# Minibinder variants against a Zierdtviridae thioredoxin domain-containing protein

The target was a thioredoxin domain-containing protein from unclassified Zierdtviridae, possibly represented here by a single domain.

Target sequence: MTGLNPERVDQKYLDENVLHREGTPHLVYVTGDDDFYKRLVYPVLEEVISSTDGDMTVVEVDAFGDATFPADYQVLFVPTMFFFRRGEVQQSVTGIIPTDILMELARGACKPTTAEMLAEQLREAQEKTGQG

Starting binder sequence: MMTVEEKKRRLVEINEEQRELYPNSPYDFAELAKRVSTAEEAAALIEEVKKGDPDDPSYYFVLHSLRFLALINAEEEREQ

Predicted complex (target, then binder):
């Protein structure tokens, strides 16, 4: 466990690492400047990240700062969390929710969709048969 | 794109949903929002709410909702 201290990122980071088809799994945590929510939420996020074997990167975005992401995604409440995979929102959470529910959502967001799973299964079957 | 009025309505709706999850919250954002017509009034109300209990999670989401309300009113003032 790396001790969760998410980097606060700007719009350029989001555009380059999150908001495109090659974007890796990210939890984008839109927040304000108070420490209370961080104390409440960070232990849970550490557990979730650990359960994903480090596949999910957590970053913070200032809800009231210079990035356009909060307005672009219609954020009107803090905290708001977005789970991204391959440039697409997998799940979003507005407000404070029970810890066990948040963990279930995060684990689900790291999994391929049913469509992605079927496409991958077809590709794997083609590779095993040597069929091009 | 949401209009200013749609943003204000949505903000109240979100706070009502959060209030249902925290039924002991002393804050009624819908009533607080009725007291705000300008960004300056939102800022004044933020100072009043800060006197509340910071151990209550609803304290924080109400304060941040007032910050959003201030931004929405400031946007409206610039567009008129």
């Amino acid at each position: 466990m790396t001790g969760l201290n998410p980097e606060r990122v700007d719009q350029k980071y989001l555009d380059e690492n999150v908001l495109h088809r090659e974007g890796t799994p990210h939890l984008v945590y839109v927040t304000g400047d108070d420490d209370f929510y961080k104390r409440l939420v960070y232990p849970v996020l550490e557990e979730v990240i650990s359960s994903t074997d480090g596949d999910m990167t957590v970053v913070e975005v200032d809800a009231f700062g210079d990035a356009t992401f909060p307005a672009d995604y219609q954020v009107l409440f803090v905290p708001t969390m977005f789970f991204f995979r391959r440039g697409e929102v997998q799940q979003s959470v507005t407000g404070i929710i029970p810890t066990d529910i948040l963990m279930e959502l995060a684990r689900g967001a790291c999994k391929p969709t049913t469509a992605e799973m079927l496409a991958e299964q077809l590709r794997e079957a083609q590779e095993k048969t040597g069929q091009g | 794109m949401m209009t200013v009025e749609e943003k204000k309505r949505r903000l109240v709706e979100i706070n009502e949903e959060q209030r249902e999850l925290y039924p002991n919250s002393p804050y009624d954002f819908a009533e607080l929002a009725k007291r705000v017509s300008t960004a300056e009034e939102a800022a004044a109300l933020i100072e009043e709410v800060k006197k509340g209990d910071p151990d209550d999670p609803s304290y924080y989401f109400v304060l941040h909702s007032l910050r959003f309300l201030a931004l929405i009113n400031a946007e409206e003032e610039r567009e008129q």

All structures and binding effects described here were computed, not measured.

## 1. I14S and F68W

With I14S and F68W together, predicted affinity was far lower than for the starting design. Binder Ile14, in helix 1, had packed against target Phe77. Binder Phe68, in helix 4, had rested on target Phe64 and the loop from Val75 to Val78. The variant could not be placed reliably on the target. Serine offers little nonpolar surface and tryptophan may have been too bulky, but the two effects could not be separated. The starting design remained the parent.

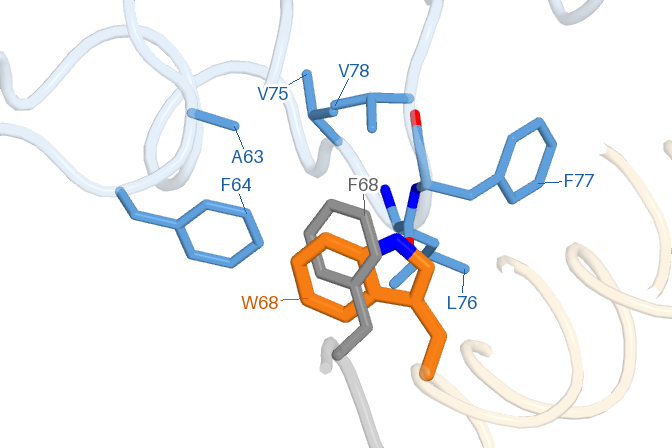
F68W near target Phe64 and Val75 to Val78, with the old side chain in gray, the new one in orange and target residues in blue. Throughout, dashed lines are the polar contacts of just the one model drawn; the description keeps to bonds found in a majority of the models.

## 2. L11F and E17A

The variant carrying L11F and E17A, both in helix 1, was predicted to bind better and became the parent. Binder Phe11 only grazed target Leu76, as leucine had, and position 17 had no persistent contact in either form. Elsewhere, binder Tyr22, His64 and Ile72 gained packing against target Tyr37, Gly32 and Leu76, respectively, while binder Tyr60 left target Phe36. The pair may have acted indirectly, by adjusting how the helices sat on the target.

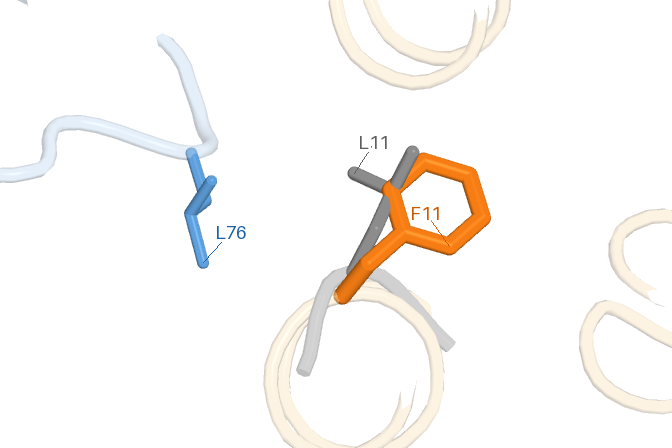
L11F beside target Leu76.

## 3. Q18L and Y22L

Combining Q18L and Y22L was computed to be unfavorable, so the parent was kept. Binder Leu18 preserved the packing of glutamine against target Phe77. In the loop after helix 1, however, binder Tyr22 had packed on and hydrogen-bonded to target Tyr37, and the shorter, nonpolar leucine made no lasting contact. Binder Tyr60 also lost target Tyr37, although binder Phe61 gained it. Removing the tyrosine was a plausible cause, but Q18L may have contributed.

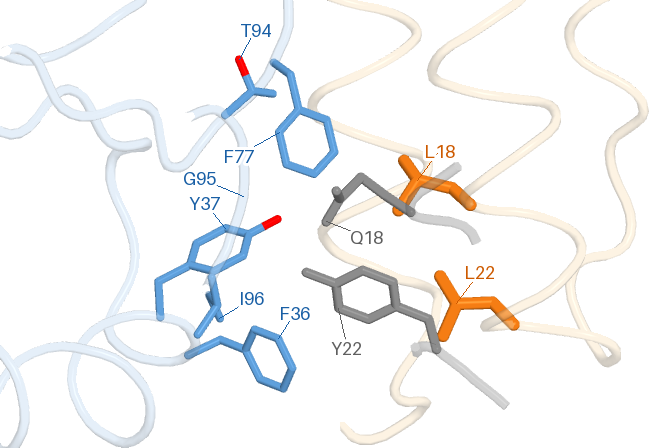
Q18L and Y22L with target Tyr37, Phe77, Gly95 and Ile96.

## 4. N15V

Predicted affinity was higher with N15V, which was carried forward. Both side chains at this helix 1 position packed against target Phe77, but nonpolar valine probably suited the aromatic ring better than an amide did. Farther along the helix, binder Gln18 gained packing on target Gly95 and a hydrogen bond to the backbone of target Ile96, and binder Leu21 reached Ile96 as well. The improvement came despite the loss of packing on target Phe36 and Tyr37 and of a backbone hydrogen bond from binder Met2 to target Gln74.

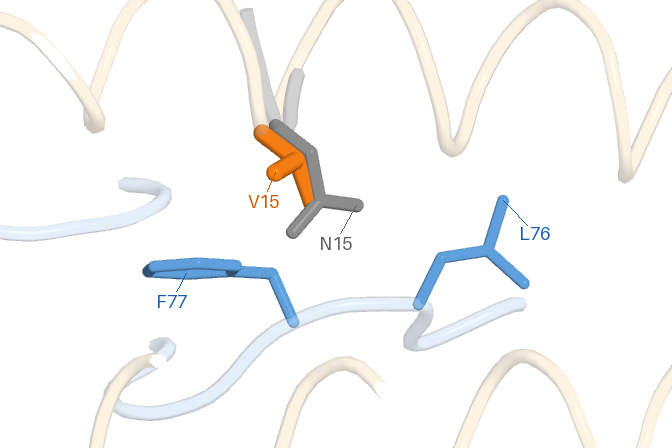
N15V next to target Leu76 and Phe77.

## 5. K7E and S65R

K7E with S65R was predicted to bind far worse and was discarded. Binder Lys7 had packed against target Leu76, presumably through its long aliphatic stem, while binder Ser65 in helix 4 had only brushed target Phe77. No dependable binding pose emerged for the variant. Glutamate shortens that stem and reverses the charge, and arginine may have crowded the space beside Phe77. Either could have been responsible.

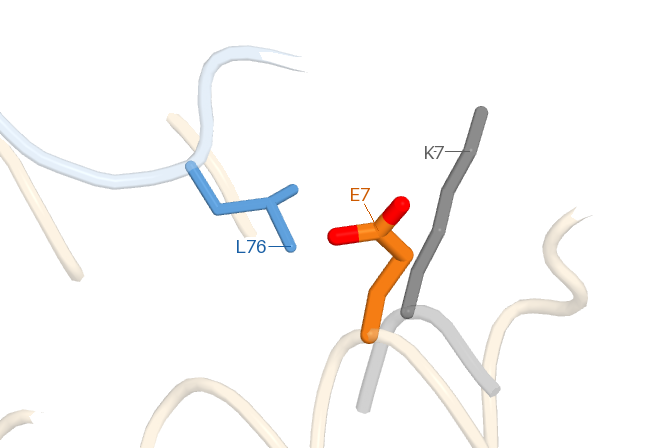
K7E near target Leu76, with the variant superimposed on the parent's pose.

## 6. F11T and H64D

The pair F11T and H64D was computed to be strongly unfavorable and was not retained. Binder Thr11 formed a new hydrogen bond to the backbone of target Leu76. In helix 4, binder Asp64 kept the histidine's packing on target Phe64 and Val78 but lost target Gly32. It also brought a negative charge near target Asp33 and Asp34, which suggested repulsion. In addition, binder Gln18 lost target Gly95 and Ile96, and binder Ile72 lost target Leu76. New packing on target Phe36 and Tyr37 did not compensate, and neither change was tested alone.

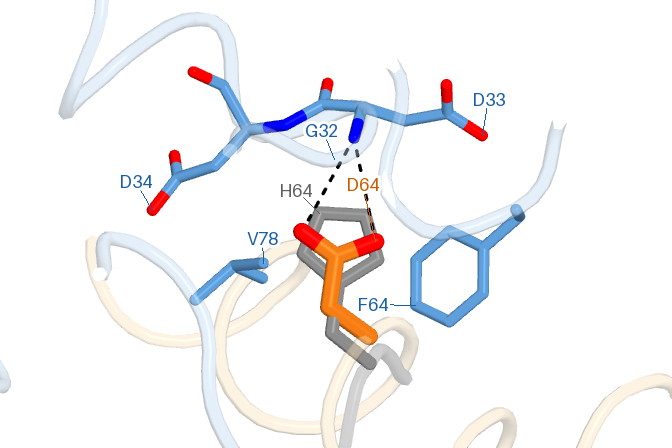
H64D among target Gly32, Asp33, Asp34, Phe64 and Val78.

## 7. R10L and S65T

For R10L plus S65T, predicted affinity was much lower, and the parent stayed in place. Binder Arg10 in helix 1 had lain against target Leu76, and binder Ser65 had sat at the edge of target Phe77. The variant's position on the target was uncertain. Leucine lacks the reach and charge of arginine, while the extra methyl group of threonine may have fitted poorly in helix 4.

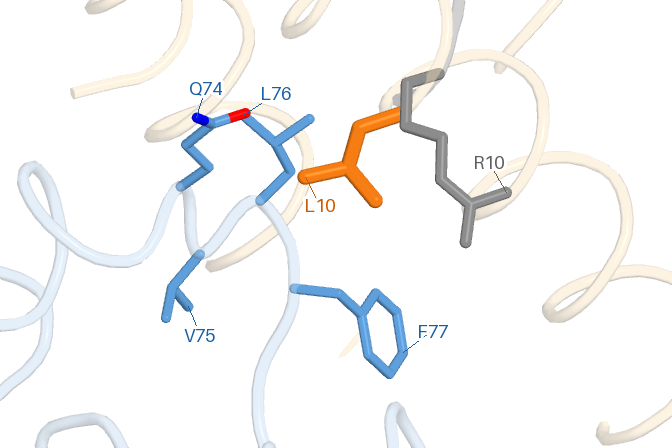
R10L near target Gln74 to Phe77, with the variant overlaid on the parent's pose.

## 8. M1Q and R10L

Paired with M1Q, R10L again gave a variant that was predicted to bind far worse and was set aside. As before, no trustworthy pose was obtained. Binder Met1, at the chain terminus, had made only marginal contact with target Gln74. The shared R10L change was therefore the likelier cause in both variants, though it was never isolated. A more hydrophobic side chain was apparently no substitute for arginine beside target Leu76.

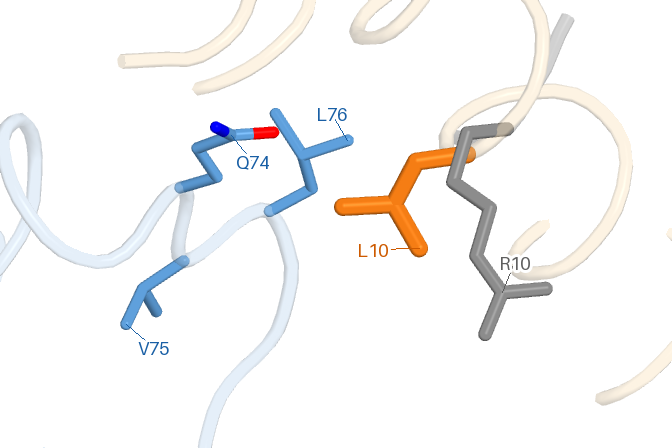
R10L beside target Gln74, Val75 and Leu76, with the variant placed in the parent's pose.

## 9. F11W

F11W left predicted affinity essentially unchanged, and the parent kept Phe11. Like phenylalanine, binder Trp11 only skimmed target Leu76, so the larger ring added no direct packing. Binder His64 gained a hydrogen bond to target Asp34, while binder Gln18 lost its packing on target Gly95. This peripheral position appeared to have room for either aromatic residue.

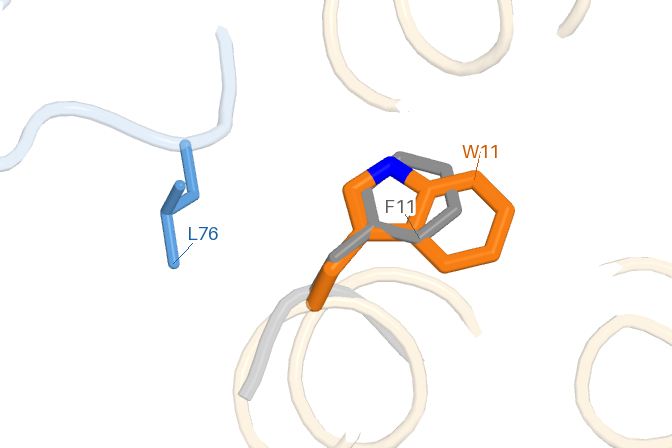
F11W alongside target Leu76.

## 10. E20P and A70K

Together, E20P and A70K were computed to be favorable, and the variant became the new parent. Neither binder position 20, late in helix 1, nor position 70, in helix 4, made sustained contact with the target before or after. The contacts therefore did not explain the gain. Proline may have shaped the end of its helix, or the more positive net charge may have suited the acidic target.

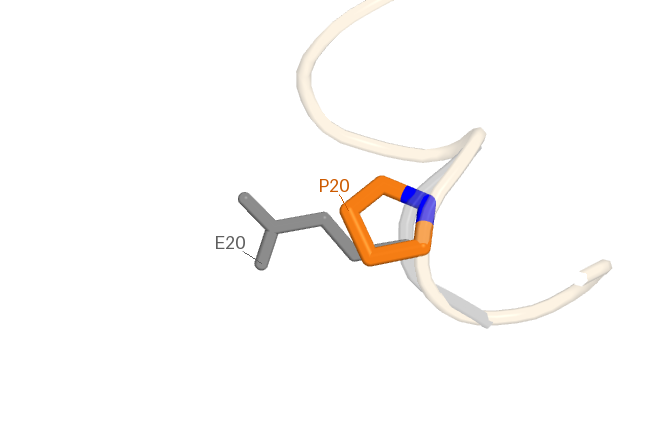
E20P, with no target residue close enough to be drawn.

## 11. K34E and F61Y

The variant with K34E and F61Y was predicted to bind about as well as the parent and was not adopted. Binder position 34, in helix 2, stayed off the target with either charge. In helix 4, binder Tyr61 packed on target Phe77 just as phenylalanine had, consistent with the ring being preserved.

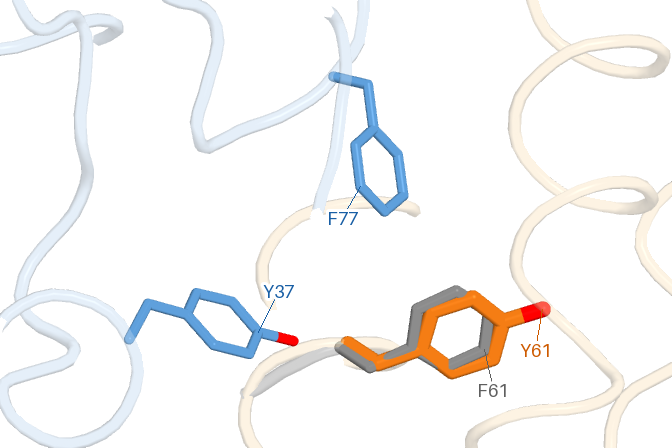
F61Y with target Tyr37 and Phe77.

## 12. F61Y

On its own, F61Y was computed to be neutral, and Phe61 was kept. The ring again lay against target Phe77, and the added hydroxyl made no new contact. This also implied that K34E had done little in the preceding variant.

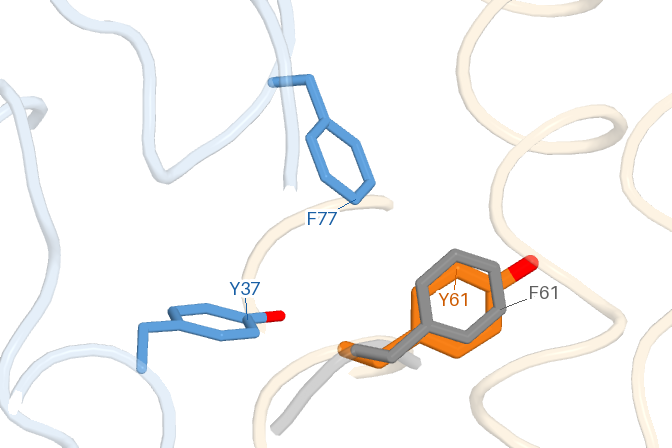
F61Y near target Tyr37 and Phe77.

## 13. I46L

Predicted affinity was lower with I46L, which was dropped. Binder position 46, in helix 3, did not engage the target as either isoleucine or leucine, yet binder Leu21 lost its packing on target Ile96. The different branching may have altered packing within the binder and shifted the end of helix 1.

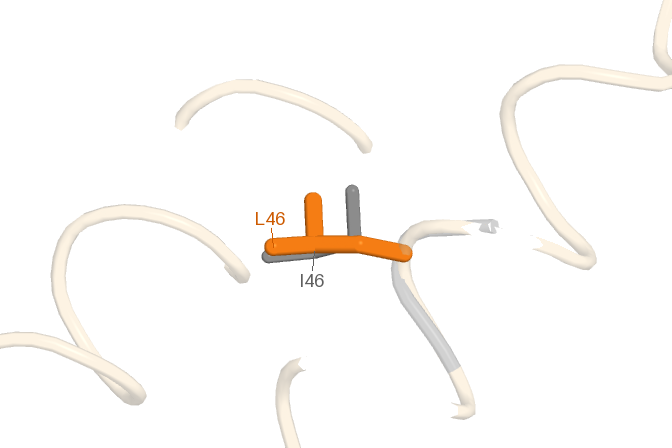
I46L, with no target residue near enough to appear.

## 14. F61R

F61R was predicted to bind far worse and was not carried forward. Binder Phe61 had packed against target Phe77, and with arginine there the complex could not be modelled with confidence. Since tyrosine had been tolerated, the position appeared to need an aromatic ring, or at least an uncharged side chain, against this hydrophobic surface.

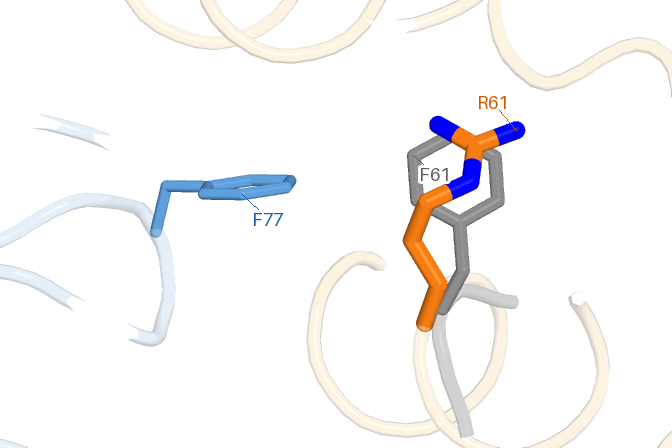
F61R beside target Phe77, with the variant superimposed on the parent's pose.

## 15. A42V

A42V made no appreciable difference to predicted affinity, so the parent was retained. Binder position 42, in helix 3, had no regular contact with the target in either form. Binder Phe11 now packed against target Leu76, but this added contact brought no clear benefit.

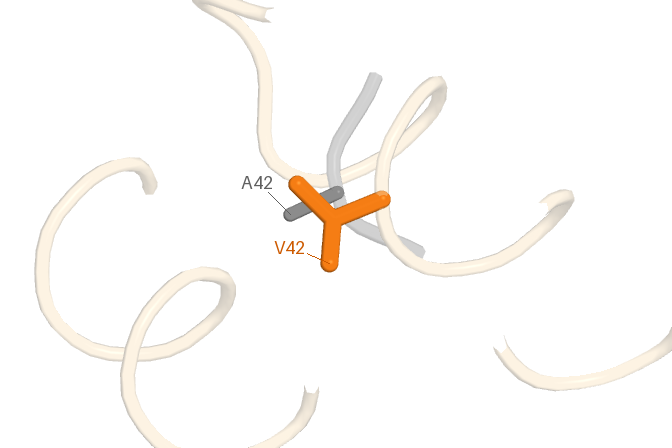
A42V, with no target residue within drawing range.

## 16. A30G and F61Y

With A30G and F61Y, predicted affinity was about the same, and the parent was unchanged. Binder position 30, in helix 2, remained out of contact with the target, and binder Tyr61 once more preserved the packing on target Phe77. Glycine tends to destabilize helices, but no cost was evident here.

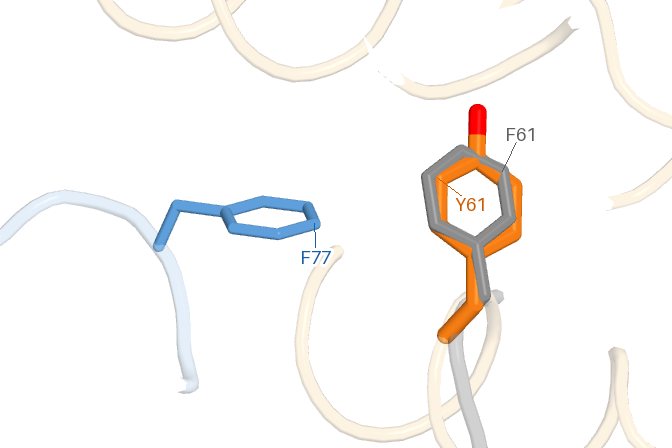
F61Y next to target Phe77.

## Final design and preferences of the target

The best design was variant 10, which carried L11F, N15V, E17A, E20P and A70K. It was predicted to bind far better than the starting design, with a confidently modelled interface.

Final sequence: MMTVEEKKRRFVEIVEAQRPLYPNSPYDFAELAKRVSTAEEAAALIEEVKKGDPDDPSYYFVLHSLRFLKLINAEEEREQ

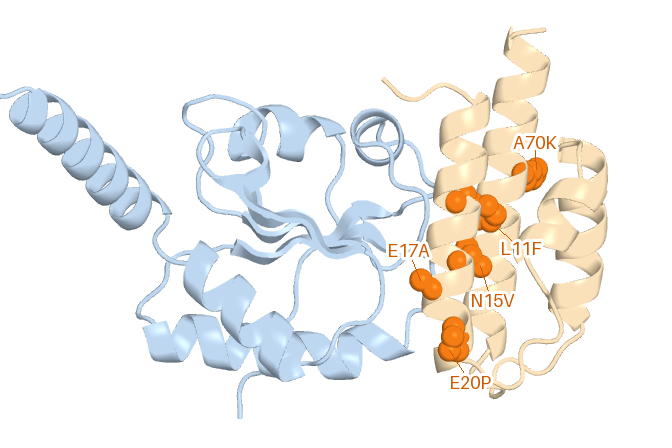
The final complex, with the target in pale blue, the binder in pale orange and the side chains that differ from the start as orange spheres.

The predictions favored a binder that covered the target's hydrophobic Val75 to Val78 loop and neighboring Phe64. Target Phe77 was met by nonpolar binder residues Ile14, Val15, Phe61 and Phe68. Valine was preferred to asparagine at position 15, and either phenylalanine or tyrosine served at 61. Binder Phe68 spanned the loop and joined His64, Arg67 and Leu71 on target Phe64. Target Leu76 was covered by binder Ile72 and the long side chains of Lys7 and Arg10. At the edge of the site, binder Gln18 hydrogen-bonded to the backbone of target Ile96, with Leu21 packing alongside.

The predictions argued most directly against arginine at binder position 61 and, less strongly, against leucine at 46, away from the interface. Paired changes also suggested avoiding leucine at 10, an acidic residue at 7 or 64, anything larger than serine at 65, a small polar residue at 14 and extra bulk at 68, although none of these was tested alone.